The target is LptE, a lipoprotein from Pseudomonadota that helps assemble lipopolysaccharide into the outer membrane. The site lies across two of its helices, one rich in glutamate, together with the neighbouring strands and a loop. The binder is a nanobody, numbered sequentially along its chain rather than by an antibody scheme.

Target sequence: MGNLKKSLIIPLCLIAFSCGYQLQDTSSLASKTGSIFIETNDRYSPFYKVLKSTLKSNGIPLSESRSAANTIIVINNDDFRERVITVSSSNYPKEYEINLEVTWSMIHQNESIIENAKYKEAGDYSFDRSQILGKVKESNFIKESLAEQVVEKILLRMNEVS

Starting nanobody: QVQLVESGGRLVQTGGSLRLSCAASGDTLSGYIMGWFRQAPGKEREFVAAIGRLSKSQYYADSVAGRFTISRDNAKNTVALQMNSLKPEDTAIYYCAAAKLSSGRRFKFYWGQGTQVTVSS

Predicted structure:
Amino acid sequence: MGNLKKSLIIPLCLIAFSCGYQLQDTSSLASKTGSIFIETNDRYSPFYKVLKSTLKSNGIPLSESRSAANTIIVINNDDFRERVITVSSSNYPKEYEINLEVTWSMIHQNESIIENAKYKEAGDYSFDRSQILGKVKESNFIKESLAEQVVEKILLRMNEVS
Amino acid sequence: QVQLVESGGRLVQTGGSLRLSCAASGDTLSGYIMGWFRQAPGKEREFVAAIGRLSKSQYYADSVAGRFTISRDNAKNTVALQMNSLKPEDTAIYYCAAAKLSSGRRFKFYWGQGTQVTVSS
């Protein structure tokens, strides 16, 4: 009796059913947009990377060409700006503000649905003596968060107009 | 409020590999951007890596890019740092960090107590 081989087969069958359930909101957006091509002047920008990764994480298919896509998202401009807000009594920066402004457009089935919409997000953070100032260490955290907030707004808007 | 505990730091030889883990309690990590920082003796704490909450985009310091990999497991409420091709200059205390915007648009950072990594020649 090949007892060990038979028991391995049975547990495998029980695992197969767990992934069939569809999330209501995310499947609705993907069916509305179809495949997406992201058009940008800078494929190395932090905002482009966050947008692309977020669309992938939400199950939205990305096209490698404009002509093959059902929807085109155009990043007309994405701009991060950082400034010092306050300084300590020792004349070191104490608080910073980072702003993100994104201008974007949406084309669906060759129709311009959204043209040059502007979304802005800002975040403040404090310098702490126990934290390290490096090149862009804490601003990278903030830039990622601001970009994700803008992308969430874009996804919501795309869902509304579709 | 989130509390972070690092583990996995130890002595390794140059060229070796090591995996650090950061376990969170008191809150779920899914709402946070997560990262790793390090502080070598006599130096300021420096950024190592970060991973986004929504995008899961990964960012690395130039000194570790291509050698280190950050990952997160929201189901286990953990963040990890896989460190390959280790060099003596990677010797430091490694700190797990979590950050998110609170009400009023202020970023708050939360830090673990650190885990020591030593790379021998």

All structures and binding effects here are model predictions, not experimental findings. Each trial modifies the best design so far, called the parent, which at first is the starting nanobody.

Trial 1 changes binder Ser57 to Lys in CDR2 and Arg105 to Tyr in CDR3. The serine hydrogen-bonds to target Ser53, while the arginine bonds to the backbone of target Ala122 and pairs main chain to main chain with Asp124. The model output for this pair is impaired binding. No reliable pose emerges. Removing a positive charge beside an acidic strand may hurt, but the two substitutions cannot be separated.

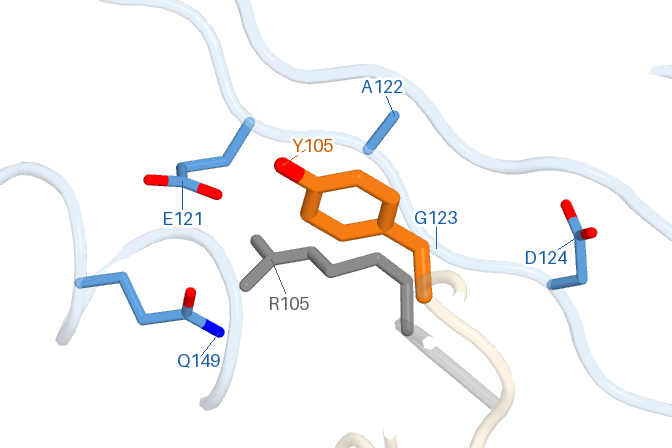
Arg105 to Tyr near target Ala122, Gly123 and Asp124, with the old side chain gray, the new one orange and target residues blue. Each close-up shows one of several predicted models, with close polar atoms joined by dashes; the text goes by what most predictions agree on, which may be fewer bonds.

Trial 2 changes Gly35 to Phe in CDR1 and Arg53 to Asn in CDR2. The glycine only grazes target Phe141; the arginine forms salt bridges with target Glu148 and Glu152 and a backbone hydrogen bond to Glu148. The variant's affinity probably stays level with the parent's. In a shifted pose, Phe35 packs against target Leu133 and Phe141, and Asn53 hydrogen-bonds to Glu144 and Glu148. New packing may offset the lost salt bridges. The parent is kept.

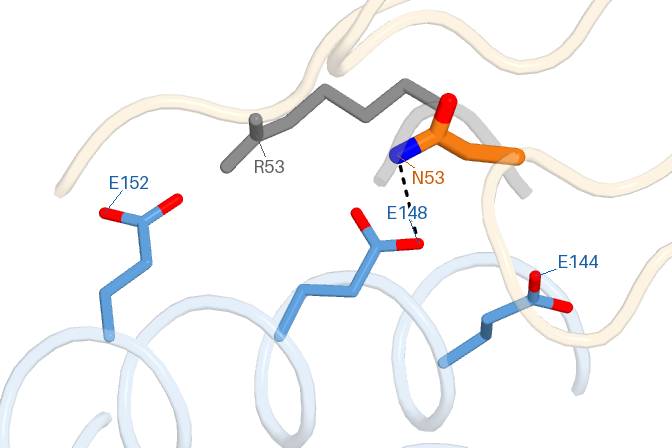
Arg53 to Asn, with target Glu144, Glu148 and Glu152.

Trial 3 changes binder Ser55 to Tyr and Ser57 to Arg, both in CDR2. Ser55 hydrogen-bonds to target Glu144 and Glu148, and Ser57 to target Ser53. In terms of predicted binding, this is a large step backward from the parent. The model cannot place the variant with confidence. Two large side chains may crowd a loop that lies close against the helices.

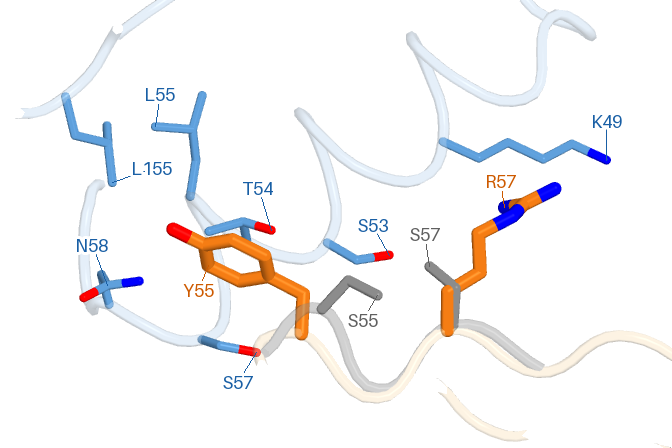
Ser55 to Tyr and Ser57 to Arg, overlaid on the parent's pose near target Lys49, Ser53 and Thr54.

Trial 4 changes Ser55 to Thr alone, at the residue whose side chain and backbone both bond to target Glu148. The computed binding outcome, relative to the parent, is a loss, and the pose is uncertain. Threonine keeps the hydroxyl, so the likely problem is its added methyl branch in a tight space.

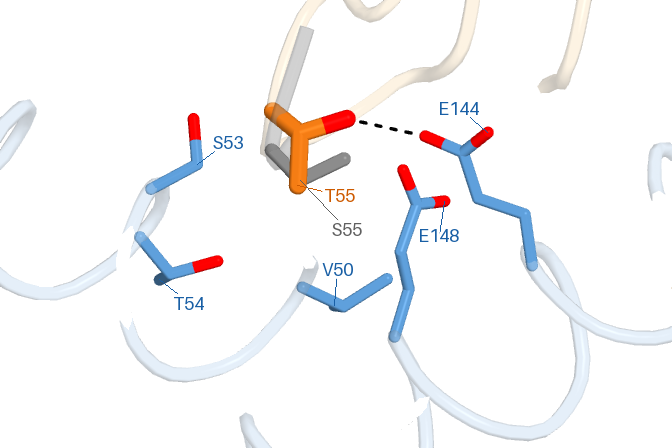
Ser55 to Thr, with target Val50, Ser53, Glu144 and Glu148.

Trial 5 changes Phe107 to Tyr in CDR3. The phenylalanine rests against target Tyr125, Ile142 and Ser145, and its backbone pairs with that of Asp124. The variant's predicted affinity decreases, and no dependable pose is found. The added hydroxyl may have neither room nor a bonding partner between strand and helix.

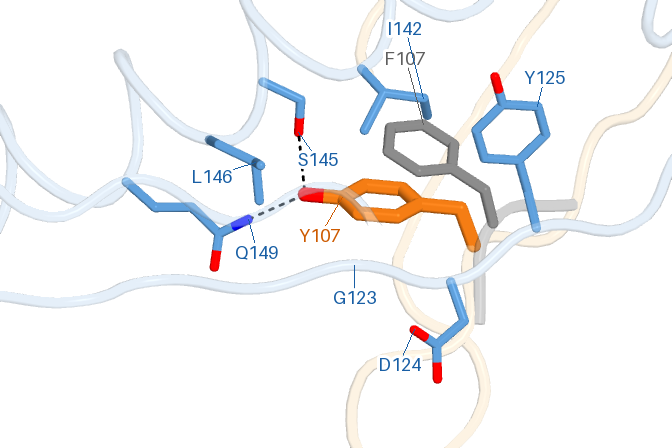
Phe107 to Tyr, with target Asp124, Tyr125, Ile142 and Ser145.

Trial 6 changes binder Ser57 to Leu, at the residue that hydrogen-bonds to target Ser53. The model output is greatly improved binding. Leu57 packs against target Lys49, Val50 and Ser53. Elsewhere, binder Ser55 gains a backbone bond to target Ser53 and Arg105 a salt bridge to Asp124, while framework Trp111 leaves Gln131. Covering the valine and the lysine's hydrocarbon stem is plausibly worth more than one exposed hydrogen bond. The positively charged residues tried here earlier may have suited the neighbourhood of Lys49 less well, though neither was tested alone. This variant becomes the parent.

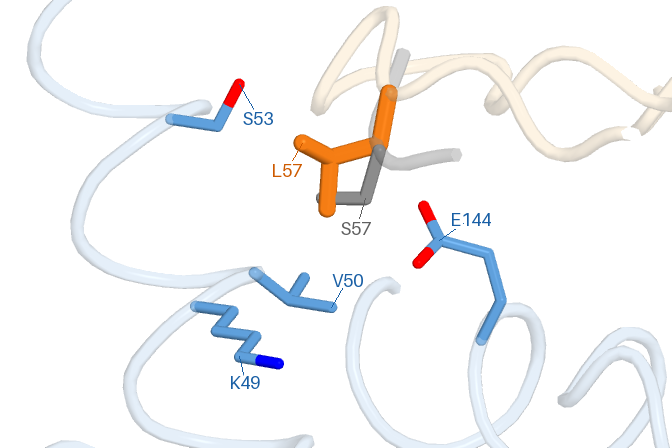
Ser57 to Leu, with target Lys49, Val50 and Ser53.

Trial 7 changes Thr28 to Ser in CDR1 and Gly52 to Phe in CDR2. The threonine has no persistent target contact, and the glycine just brushes target Glu144 and Glu148. The variant's affinity probably rises above the parent's. Ser28 also stays clear of the target, whereas Phe52 lies against Phe141, Glu144, Ser145 and Glu148, and binder Ile33 gives up its packing on Glu144 and Ser145. The ring seems to fill space that glycine left empty, although no variant isolates its effect. Both substitutions are carried into the new parent.

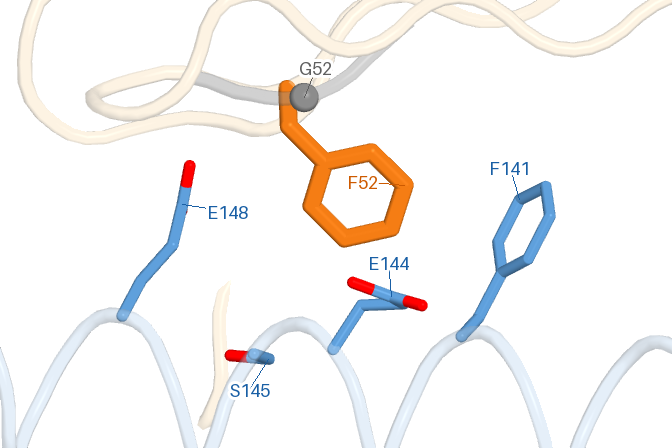
Gly52 to Phe, with target Phe141, Glu144, Ser145 and Glu148.

Trial 8 changes Lys56 to Leu in CDR2, where the lysine leans on target Ser57. In terms of modelled binding, this is neither a gain nor a loss. Leucine makes the same contact, suggesting that the charge contributes little. Lys56 is retained.

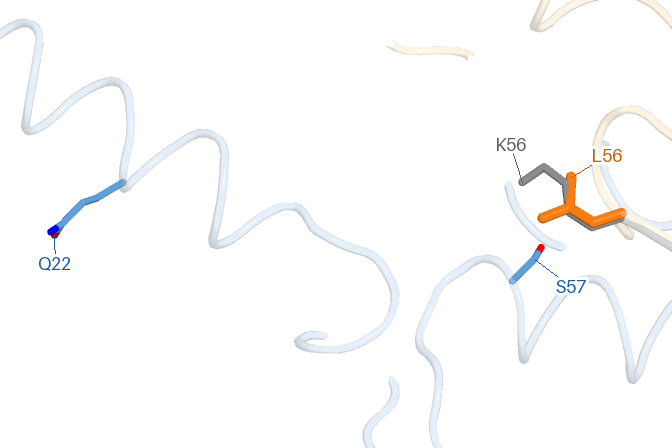
Lys56 to Leu, with target Gln22 and Ser57.

Trial 9 changes Ile33 to Ala in CDR1 and Ala99 to Ile in CDR3. In this parent, Ile33 only skims target Phe141 and Ser145, and Ala99 has no lasting contact. The predicted binding outcome against the parent is a loss. Both new residues pack on Phe141 and CDR3 picks up other contacts, but binder Arg105 loses its Asp124 salt bridge and Ala122 packing, and Ser55 its packing on Glu148. Moving bulk from one loop to the other may unsettle more useful interactions than it creates.

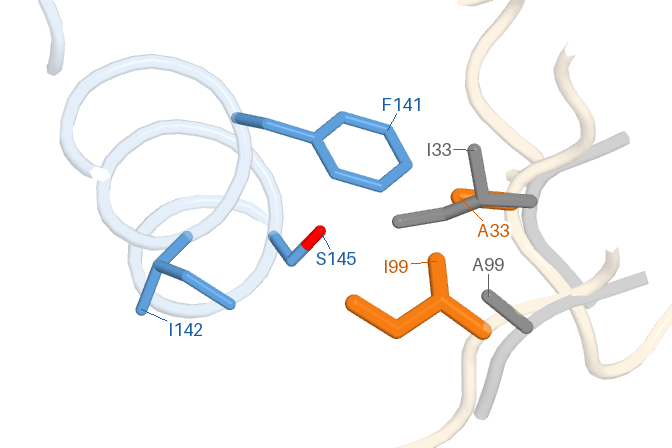
Ile33 to Ala and Ala99 to Ile, with target Phe141, Ile142 and Ser145.

Trial 10 changes Gly104 to Ser in CDR3, where the glycine makes marginal contact with target Asp124. The variant's predicted affinity is maintained. Ser104 finds no steady partner on the target, which probably explains the lack of effect. The parent stays as it is.

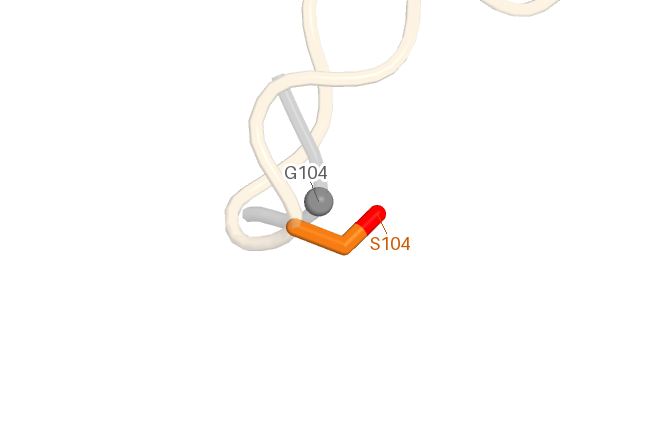
Gly104 to Ser, with no target residue close enough to be drawn.

Trial 11 changes Ile33 to His and Arg53 to Lys. The isoleucine lightly touches target Phe141 and Ser145, and the arginine bridges Glu148 and Glu152. The model output is impaired binding. His33 packs on Phe141 and hydrogen-bonds to Ser145, but Lys53 scarcely reaches Glu148, and binder Ala50 loses Phe141. Lysine may be unable to engage two carboxylates as arginine's broad guanidinium group does. That explanation is tentative, since His33 changes too and trial 2 lost these salt bridges without a net penalty.

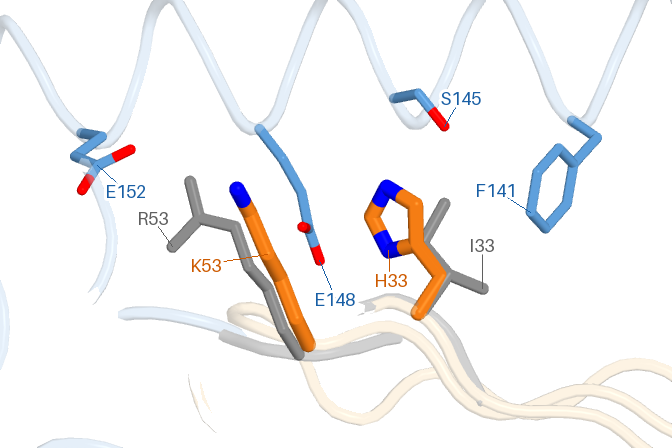
Ile33 to His and Arg53 to Lys, with the parent overlaid on the variant's pose near target Phe141, Ser145, Glu148 and Glu152.

Trial 12 changes Phe107 to Gly. The ring now packs against target Phe141, Ile142 and Ser145. The variant's affinity probably sinks below the parent's. Gly107 holds no stable contact, the pose shifts, and binder Ala50, Ser55 and Arg105 each lose packing. Taken with the tyrosine result, this suggests that the position needs a nonpolar side chain of about phenylalanine's size.

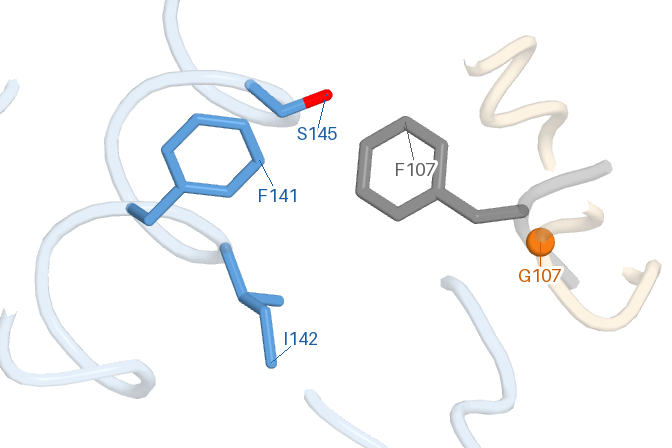
Phe107 to Gly, with target Phe141, Ile142 and Ser145.

Trial 13 changes Leu54 to Phe in CDR2. The leucine sits against target Thr54, Glu148 and Glu152, with backbone bonds to target Ser57 and Glu148. In terms of predicted binding, this is a major step backward. Phe54 keeps all those contacts and adds Val151 and Leu155, so the contacts do not explain the result. A rigid ring may fit between the helices only with strain.

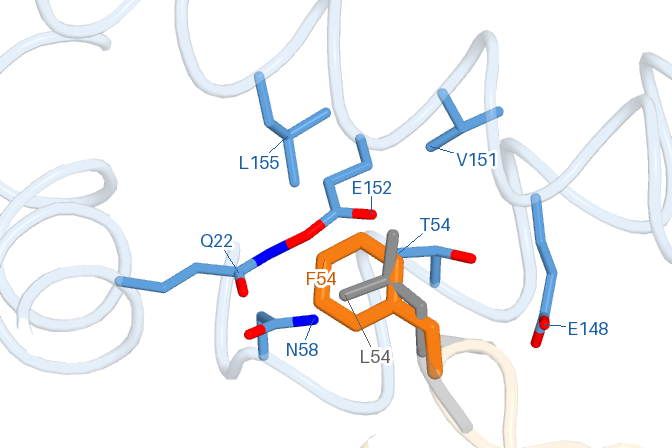
Leu54 to Phe, with target Thr54, Glu148, Val151, Glu152 and Leu155.

Trial 14 changes Ser55 to Leu. In this parent the serine packs on target Val50 and Glu148, hydrogen-bonds to Glu148, and makes backbone bonds to Ser53 and Glu148. The computed binding outcome relative to the parent is a large loss, with no trustworthy pose. Leucine removes the hydroxyl and adds bulk where even threonine seems too large.

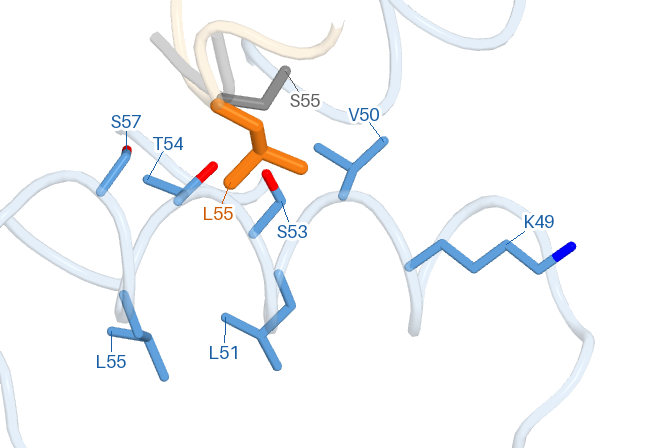
Ser55 to Leu, overlaid on the parent's pose near target Val50, Leu51, Ser53 and Thr54.

Trial 15 changes Leu54 to Tyr, replacing the side chain that lies against target Thr54, Glu148 and Glu152. The variant's predicted affinity decreases sharply. Tyr54 keeps the backbone bonds and both glutamate contacts but no longer packs on Thr54, and binder Ser55 loses its backbone bond to target Ser53. Since phenylalanine fares similarly, the ring's size and shape are likelier causes than the hydroxyl.

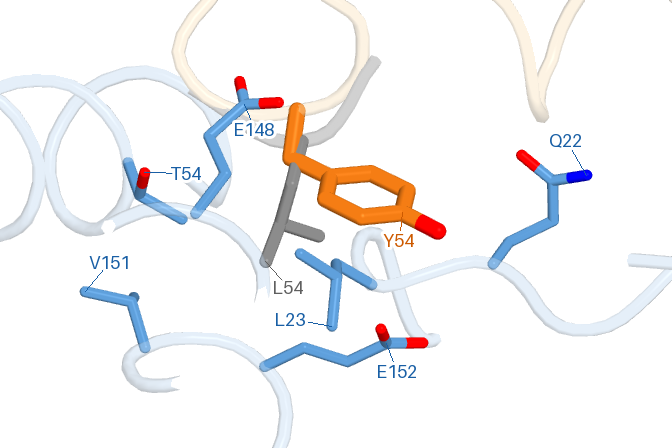
Leu54 to Tyr, with target Thr54, Glu148, Val151 and Glu152.

Trial 16 changes Ser55 to Phe, at the serine nestled among target Val50, Ser53 and Glu148. The model output is severely impaired binding, and the complex has no settled geometry. The ring presumably cannot fit there, nor can it replace the side-chain hydrogen bond to Glu148.

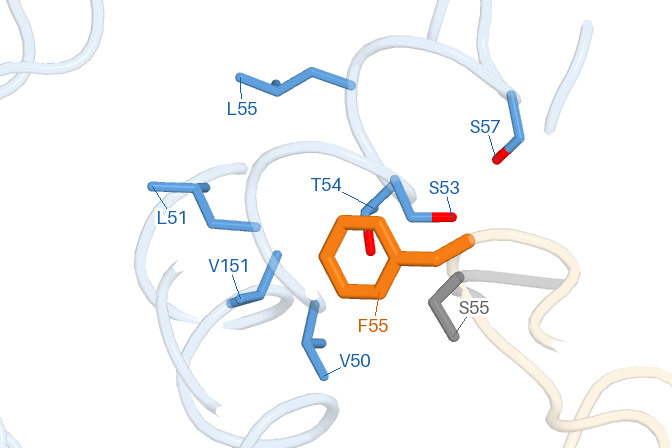
Ser55 to Phe, overlaid on the parent's pose near target Val50, Ser53, Thr54 and Val151.

Trial 17 combines Ser55 to Leu with Leu101 to Phe in CDR3. The serine bonds to target Ser53 and Glu148, while Leu101 only fringes Ser145, Leu146 and Gln149. The variant's affinity probably falls far below the parent's. Again no reliable pose appears. Leu55 alone is enough for a large predicted loss, so Phe101 offers no evident rescue and its own effect remains unknown.

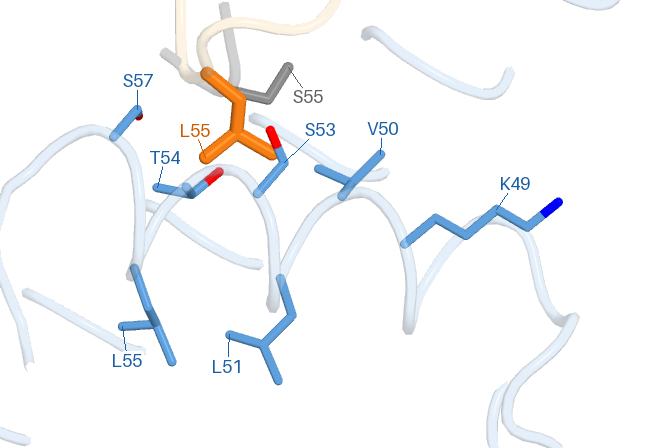
Ser55 to Leu, overlaid on the parent's pose near target Val50, Ser53 and Thr54.

The best design overall is the variant from trial 7, carrying Thr28 to Ser, Gly52 to Phe and Ser57 to Leu. It is predicted to bind far better than the starting nanobody, and its interface is modelled with confidence.

Final nanobody: QVQLVESGGRLVQTGGSLRLSCAASGDSLSGYIMGWFRQAPGKEREFVAAIFRLSKLQYYADSVAGRFTISRDNAKNTVALQMNSLKPEDTAIYYCAAAKLSSGRRFKFYWGQGTQVTVSS

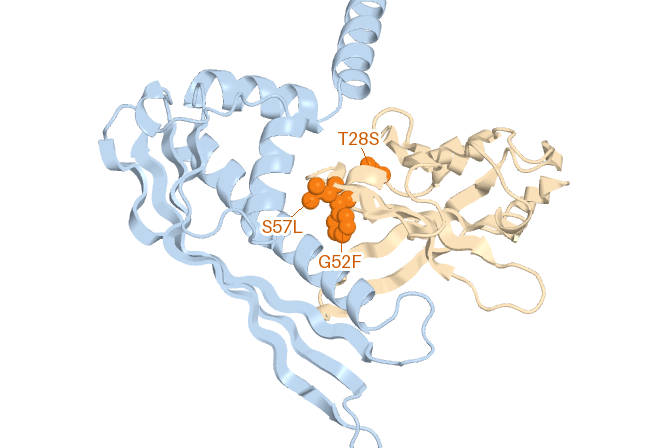
The whole final complex, with the target pale blue, the binder pale orange and the side chains that differ from the start as orange spheres.

For this target, the predictions favor a CDR2 fitted closely to both helices. Binder position 57 suits a leucine covering target Val50 and Ser53, the clearest single gain. Position 52 appears to suit an aromatic ring beside target Phe141, though that evidence comes from a paired substitution. Position 55 favors a small serine bonded to Glu148, and position 54 favors leucine over aromatic rings. Arg53 complements Glu148 and Glu152, but its importance is less certain.

In CDR3, the predictions favor phenylalanine at 107 against target Phe141, Ile142 and Ser145. Binder Arg105 and Arg106 meet the acidic strand residues Glu95, Glu97 and Asp124, while framework Phe37 and Phe47 cover the loop at target Leu133. Binder positions 56 and 104 tolerate the changes tried. The substitutions to avoid are anything larger than serine at 55, a ring at 54, and either adding a hydroxyl to Phe107 or removing its side chain.